The surface this minibinder covers lies on a transcriptional regulator from Stappiaceae, possibly a single domain of the full protein. It is made of short helical stretches and neighboring loops, with a mixture of nonpolar, polar and charged side chains.

Target sequence: MESESQLGLATVLSVCNGPSSLSRKLGGHPTPQAISQWNRVPAERVPEISNVTGVPRHVIRPDLYQVPSLAREQSSSSPQTSKNVGVDP

Starting binder sequence: MKRRRRLTEEQIEIIRQNYRVLLALLRNYRRGRGRRRRKVAKMVASLLFPEAAVEFTEEEAEEVVEELEEYLRQ

The predicted pose of the binder on its target:
């Protein structure tokens, strides 16, 4: 089953029409060959790739970036002591 | 007969700002089937409704894609 991270990479490459175009937008590094070997966009490159492609970070790596957090203020019930969803409890 | 989310001024502005990304996602949507298609629909929905889309079902996300396609067809 493909992960959402694989779809994020596919979206980036579709916006750019392939790894060569993405490499060029990034200044030639990483190379198109290196990009072609990715299974997902590397975490450290997500902000840069988001900037040059316009693809939001949470689309590129939904496992690392959440759509604006689920703020409990909007529809929270009575006072709660649990932290927000995410990594823990 | 539920009225699904309509594209408001907020969504129209998002479409303008993200036009290339949305077109790329629509190409992937049209070429996809099954699970891939539904995952692409969720990505479109997350762009257009960045706070609400986390709660969308896959079917609701596909309805958003159809609304986007209709808007762009005009």

Nothing here was measured: all structures and binding effects are computed predictions. Each mutant is made from, and compared with, the best design so far, called the baseline. The first baseline is the starting binder, which the modelling cannot place on the target with confidence.

## Mutant 1

What follows from changing arginine 3 to proline, in the binder's opening loop, where no contacts can yet be assigned?

Prediction: Binding is essentially unchanged, and the baseline stays. Pro3 makes no lasting contact with the target, so this position probably lies outside the interface.

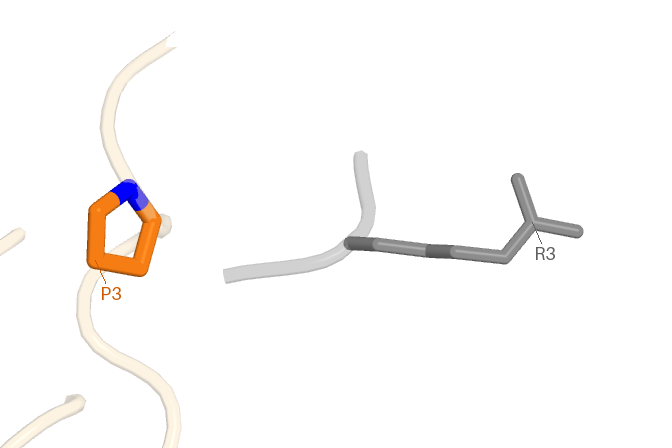
Arginine 3 to proline, with the old binder overlaid on the new pose, shows the old side chain in gray and the new in orange; target residues, blue elsewhere, are too distant to draw. In every panel, a dashed line is a polar contact in that particular model; some don't hold up in repeat predictions, and the text doesn't count them.

## Mutant 2

Val21, in the binder's first helix, has no reliable contacts to go by. What does valine 21 to serine do?

Prediction: The mutation is predicted to weaken binding and is dropped. The pose remains uncertain, so contacts cannot explain the loss, though serine does offer less nonpolar surface.

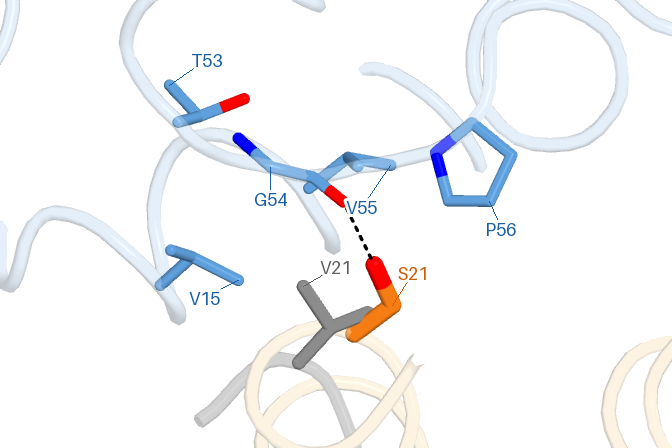
Valine 21 to serine is shown with target Val15, Val55 and Pro56.

## Mutant 3

With the pose still unsettled, how does the binder respond to glutamate 51 to aspartate plus valine 54 to tyrosine, both in its third helix?

Prediction: Binding stays about level, and neither mutation is kept. Asp51 grazes target Ser69 and Tyr54 rests on target Leu70, contacts that together seem to add little.

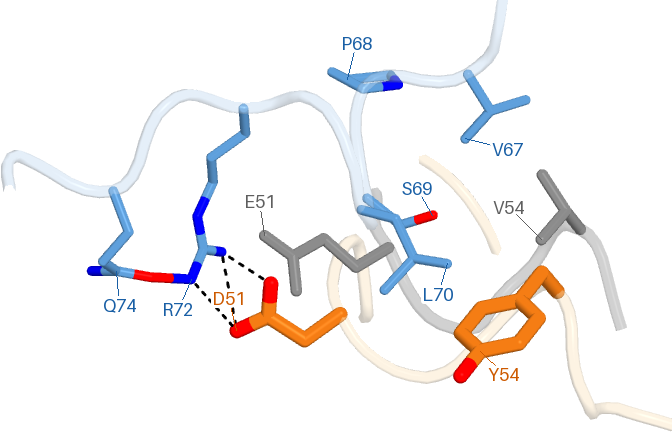
Glutamate 51 to aspartate and valine 54 to tyrosine appear near target Ser69 and Leu70.

## Mutant 4

Lys39, in the binder's second helix, likewise has no assignable partner. What happens on changing lysine 39 to leucine?

Prediction: Leucine is predicted to strengthen binding, and this mutant becomes the baseline. The binder now has a defined pose, with Leu39 against target Glu4 and Leu7. A nonpolar side chain probably covers Leu7 and the carbon stem of Glu4 better than a flexible, charged one.

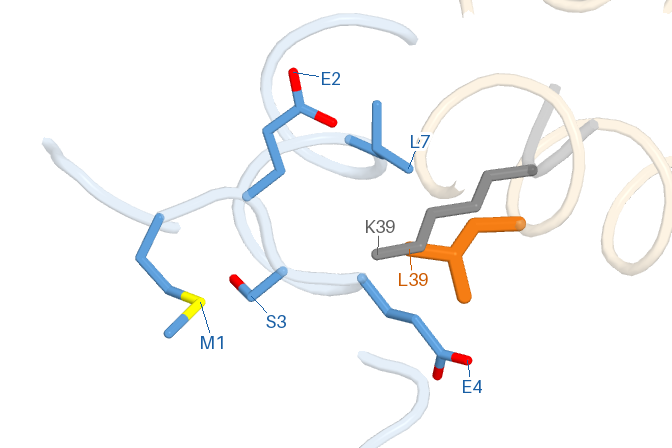
Lysine 39 to leucine is shown with target Glu2, Ser3, Glu4 and Leu7.

## Mutant 5

Leu25, in the binder's first helix, lies against target Thr11. What is the effect of leucine 25 to tyrosine?

Prediction: This is predicted to weaken binding sharply, so leucine stays. The binder can no longer be placed reliably, perhaps because the rigid ring needs more room than it finds beside Thr11.

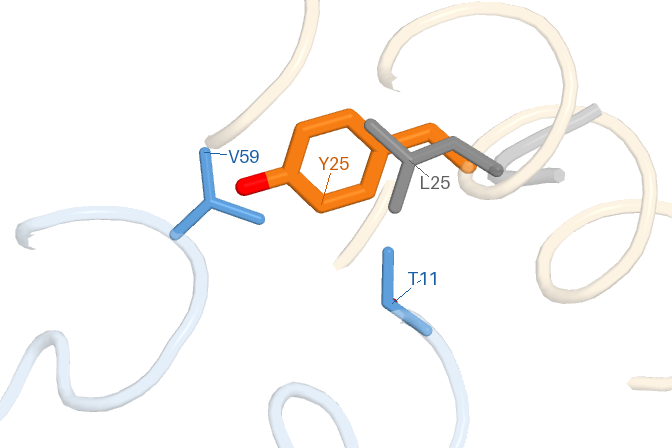
Leucine 25 to tyrosine is drawn with target Thr11 and Val59.

## Mutant 6

Val40, in the binder's second helix, contacts target Leu7. Does valine 40 to isoleucine make a difference?

Prediction: Binding hardly shifts, and the baseline stands. Ile40 still meets Leu7, while binder Asn28 loses a hydrogen bond to target Thr11 and binder Arg36 a salt bridge to target Glu2. Any gain from the extra carbon may be offset.

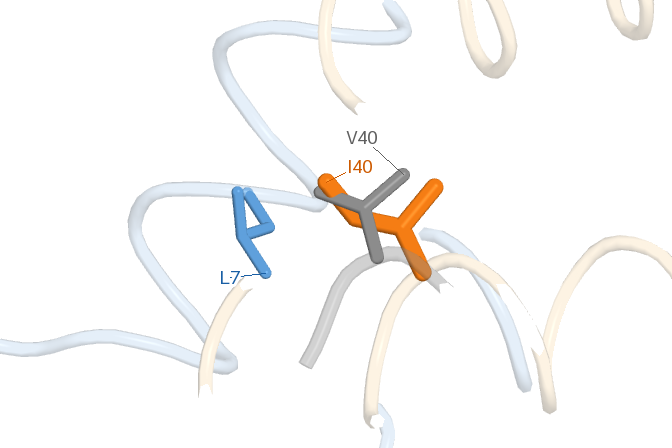
Valine 40 to isoleucine appears beside target Leu7.

## Mutant 7

Further along that helix, Ser46 only brushes target His58 and Val67. How does serine 46 to arginine fare?

Prediction: It is predicted to strengthen binding and joins the baseline. Arg46 forms a salt bridge with target Glu4, probably because it has both the reach and the positive charge that serine lacks.

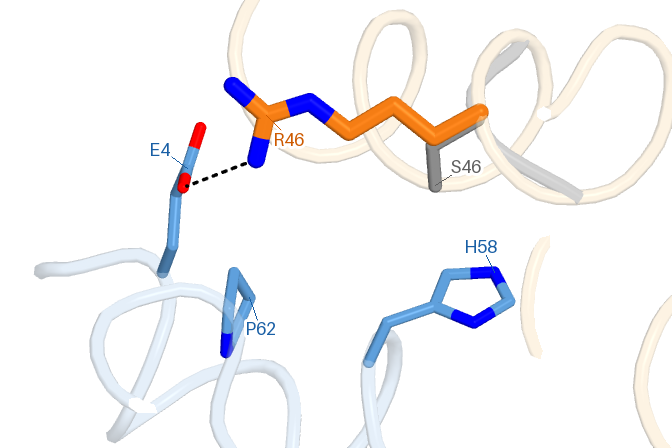
Serine 46 to arginine is shown with target Glu4, His58 and Pro62, the old binder overlaid on the new pose.

## Mutant 8

With binder Arg46 now paired to target Glu4, what comes of arginine 46 to alanine?

Prediction: Alanine is predicted to weaken binding, and arginine is retained. Like serine, Ala46 merely skims target His58 and Val67. The salt bridge disappears, as does a hydrogen bond from binder Arg27 to target Ser14. Both small residues thus point to a need for length and charge.

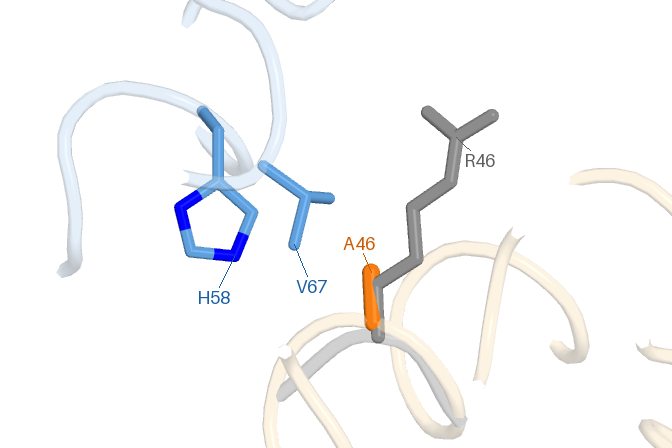
Arginine 46 to alanine is shown with target His58 and Val67, the old binder overlaid on the new pose.

## Mutant 9

Arg36, in the binder's second helix, lies against target Glu2 and Leu7 and forms a salt bridge with Glu2. What about arginine 36 to alanine?

Prediction: Binding is about the same, leaving the baseline in place. Ala36 still touches Glu2, and binder Arg35 gains a hydrogen bond to that residue's backbone. The salt bridge seems dispensable, possibly because the neighbor compensates.

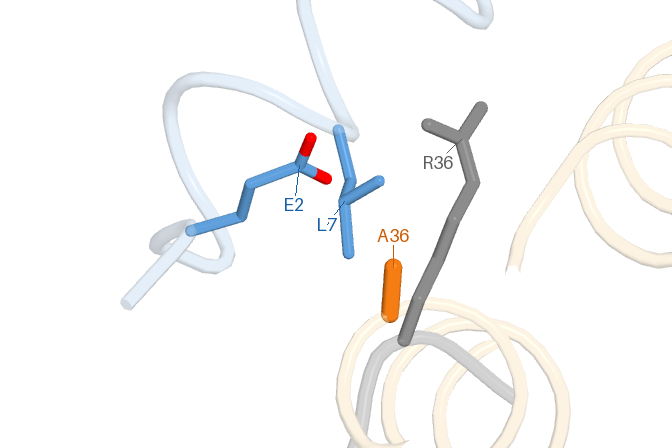
Arginine 36 to alanine appears with target Glu2 and Leu7.

## Mutant 10

Binder Met1, in the opening loop, has no persistent target contact, while Val40 touches target Leu7. What results from methionine 1 to proline together with valine 40 to isoleucine?

Prediction: The pair is predicted to strengthen binding, and both carry forward. Pro1 finds no partner and Ile40 stays on Leu7. Binder Asn28 loses its hydrogen bond to target Thr11, and binder Glu51 leaves target Ser69. These contacts do not explain the gain. Isoleucine alone was neutral on an earlier baseline, so neither mutation can take the credit.

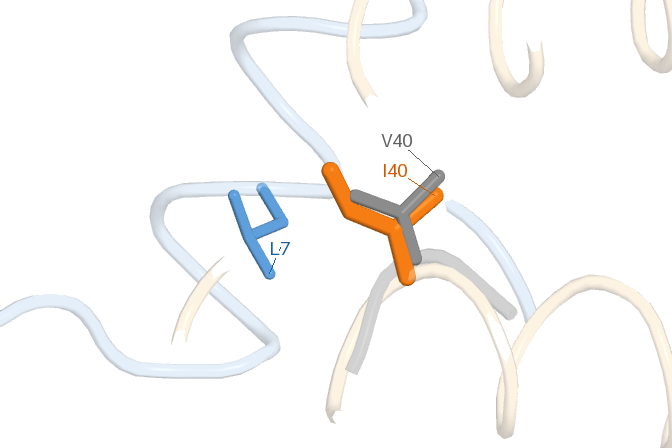
Valine 40 to isoleucine is drawn against target Leu7.

## Mutant 11

Asn28, in the binder's first helix, now makes only glancing contact with target Ala10, Thr11 and Ser14. What does asparagine 28 to leucine bring?

Prediction: The mutation is predicted to strengthen binding, giving a new baseline. Leu28 settles onto Ala10 and Thr11. Their methyl groups probably suit leucine better than an amide that has lost its hydrogen bond.

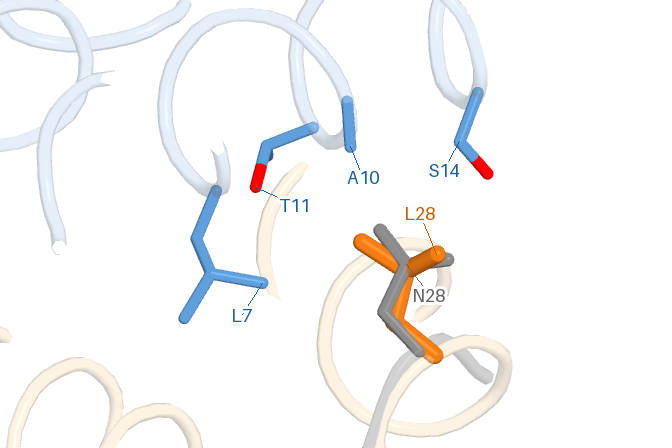
Asparagine 28 to leucine is shown with target Leu7, Ala10, Thr11 and Ser14.

## Mutant 12

Binder Leu25 still rests on target Thr11. How does leucine 25 to tyrosine behave on this baseline?

Prediction: Tyrosine is again predicted to weaken binding, though less severely, and is set aside. It reaches target Leu7 and Thr11, and binder Leu39 and Met43 gain contacts. However, binder Val21, Ala24 and Leu28 lose their packing against target Pro56, Val15 and Thr11, respectively. The ring seems to dislodge the first helix.

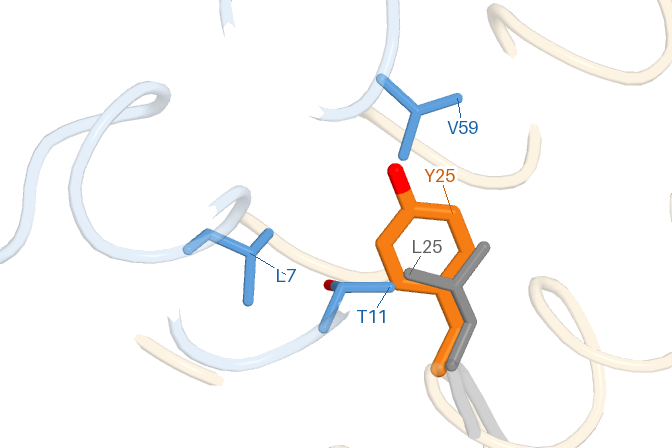
Leucine 25 to tyrosine appears with target Leu7, Thr11 and Val59.

## Mutant 13

Arg20, in the binder's first helix, just reaches target Val15. Does arginine 20 to methionine matter?

Prediction: Binding is virtually unaffected, and Arg20 remains. Met20 touches Val15 just as lightly, suggesting a peripheral position where charge counts for little.

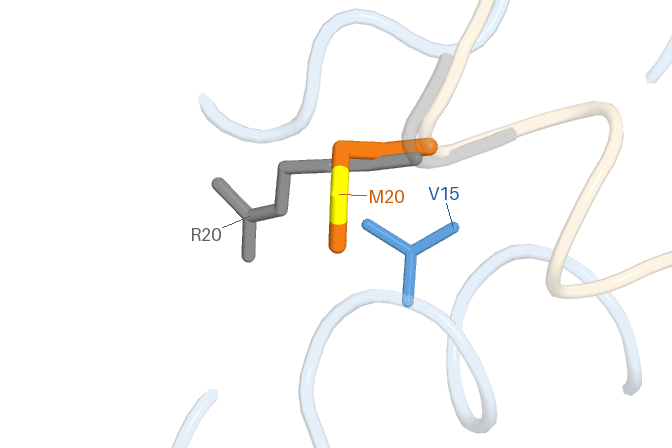
Arginine 20 to methionine is shown near target Val15.

## Mutant 14

Ile15, in the same binder helix, makes no sustained contact with the target. What is expected of isoleucine 15 to valine?

Prediction: Valine is predicted to weaken binding and is not adopted. It has no target partner either, so the interface offers no explanation. The lost carbon may support the binder's own fold.

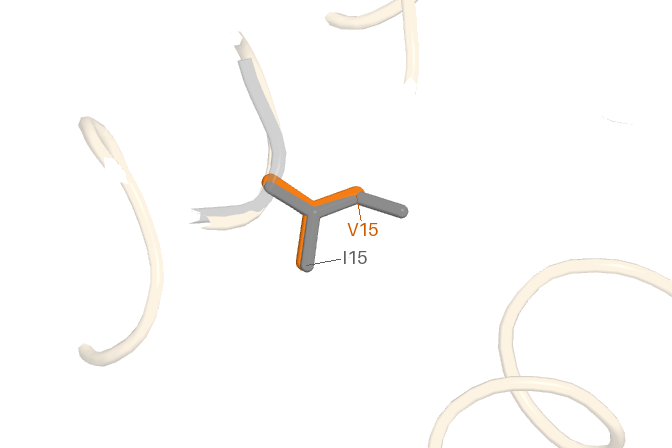
Isoleucine 15 to valine is shown with no target residue close enough to draw.

## Mutant 15

Binder Ile40 sits against target Leu7. What happens with isoleucine 40 to arginine?

Prediction: Arginine is predicted to weaken binding greatly, so isoleucine stays. Arg40 keeps contact with Leu7 and adds a salt bridge to target Glu2. But binder Arg36 and Leu39 come off Leu7, and binder Arg46 comes off target Val67. A long, charged chain probably disrupts packing that compact valine or isoleucine allows.

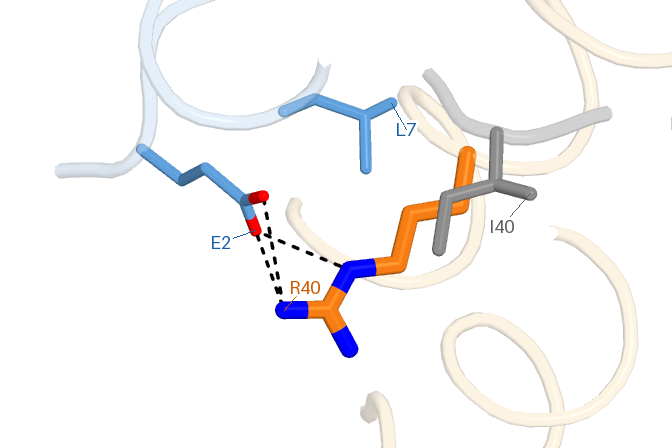
Isoleucine 40 to arginine is drawn with target Glu2 and Leu7.

## Mutant 16

In the current pose, binder Val21 nestles against target Val55 and Pro56. What does valine 21 to tyrosine do?

Prediction: The mutation is predicted to weaken binding drastically and is discarded. No dependable pose remains. Since the smaller, polar serine also did worse, this spot appears to suit a modest nonpolar side chain.

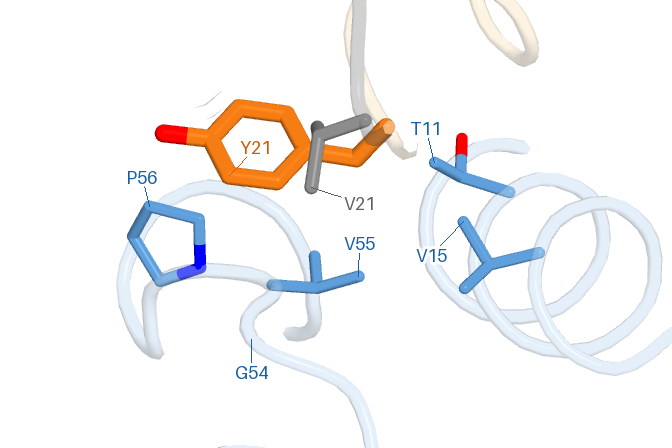
Valine 21 to tyrosine is shown with target Thr11, Val15, Val55 and Pro56.

## Mutant 17

Neither Val44, in the binder's second helix, nor Phe56, in a binder loop, keeps contact with the target. What follows from valine 44 to threonine with phenylalanine 56 to methionine?

Prediction: Together they are predicted to strengthen binding, and both enter the baseline. Neither new residue engages the target, but binder Met43 gains contact with target Glu4. A subtle shift within the binder is plausible, and the two mutations cannot be separated.

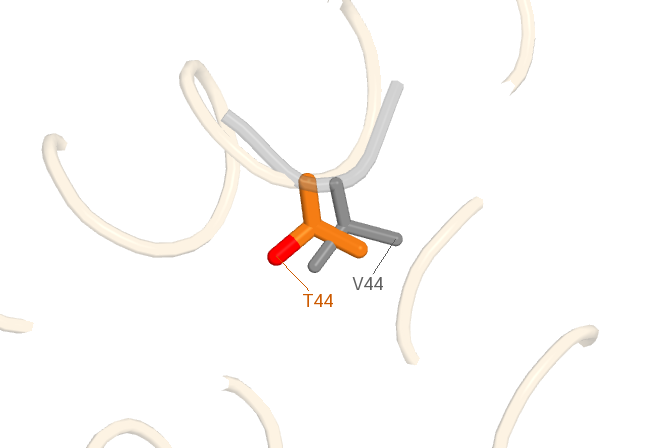
Valine 44 to threonine is shown with no target residue near enough to draw.

## Mutant 18

Leu47, in the binder's second helix, lightly touches target Pro56, His58 and Val59, while Glu60, in its fourth, has no regular partner. What results from leucine 47 to phenylalanine plus glutamate 60 to aspartate?

Prediction: This combination is predicted to weaken binding substantially, and the baseline holds. Phe47 presses on Pro56 and Val59, Asp60 stays clear of the target, and binder Lys42 loses its salt bridge with target Glu4. The ring may shift the helix, though neither mutation is tested alone.

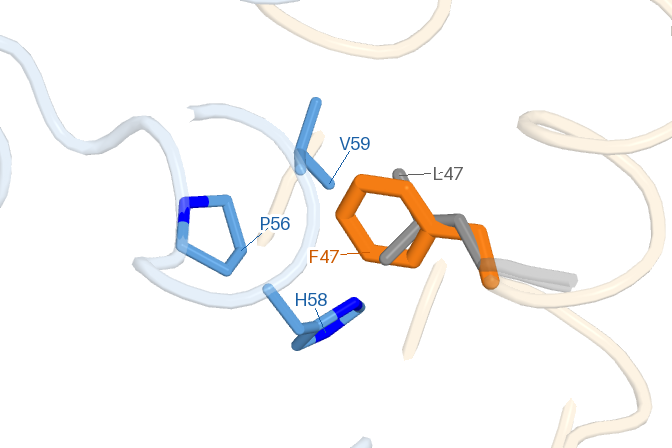
Leucine 47 to phenylalanine appears with target Pro56, His58 and Val59.

## The resulting design

Mutant 17 is the best overall, with a confidently modelled interface and far stronger predicted binding than the start. It carries Pro1, Leu28, Leu39, Ile40, Thr44, Arg46 and Met56.

Final binder sequence: PKRRRRLTEEQIEIIRQNYRVLLALLRLYRRGRGRRRRLIAKMTARLLFPEAAVEMTEEEAEEVVEELEEYLRQ

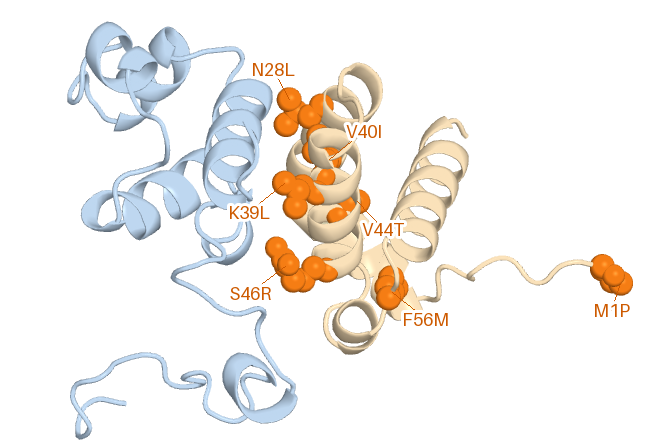
The final complex shows the target in pale blue and the binder in pale orange, with side chains that differ from the start as orange spheres.

## What this target wants

The predictions favor nonpolar cover for target Leu7, supplied by binder Leu39, Ile40 and Met43, with positive charge near target Glu4 from binder Lys42 and Arg46. Salt bridges to target Glu2 appear to matter less.

Along the binder's first helix, they favor aliphatic side chains: Val21 on target Val55 and Pro56, Leu25 on target Thr11, and Leu28 on target Ala10 and Thr11. Binder Ala24 and Arg27 meet target Ser14, the latter through hydrogen bonds, while binder Arg46 and Pro50 cover target Val67.

The predictions disfavor tyrosine at binder positions 21 and 25, serine at 21, arginine at 40, small residues at 46 and, less certainly, phenylalanine at 47. They also favor keeping binder Ile15, although it lies away from the interface.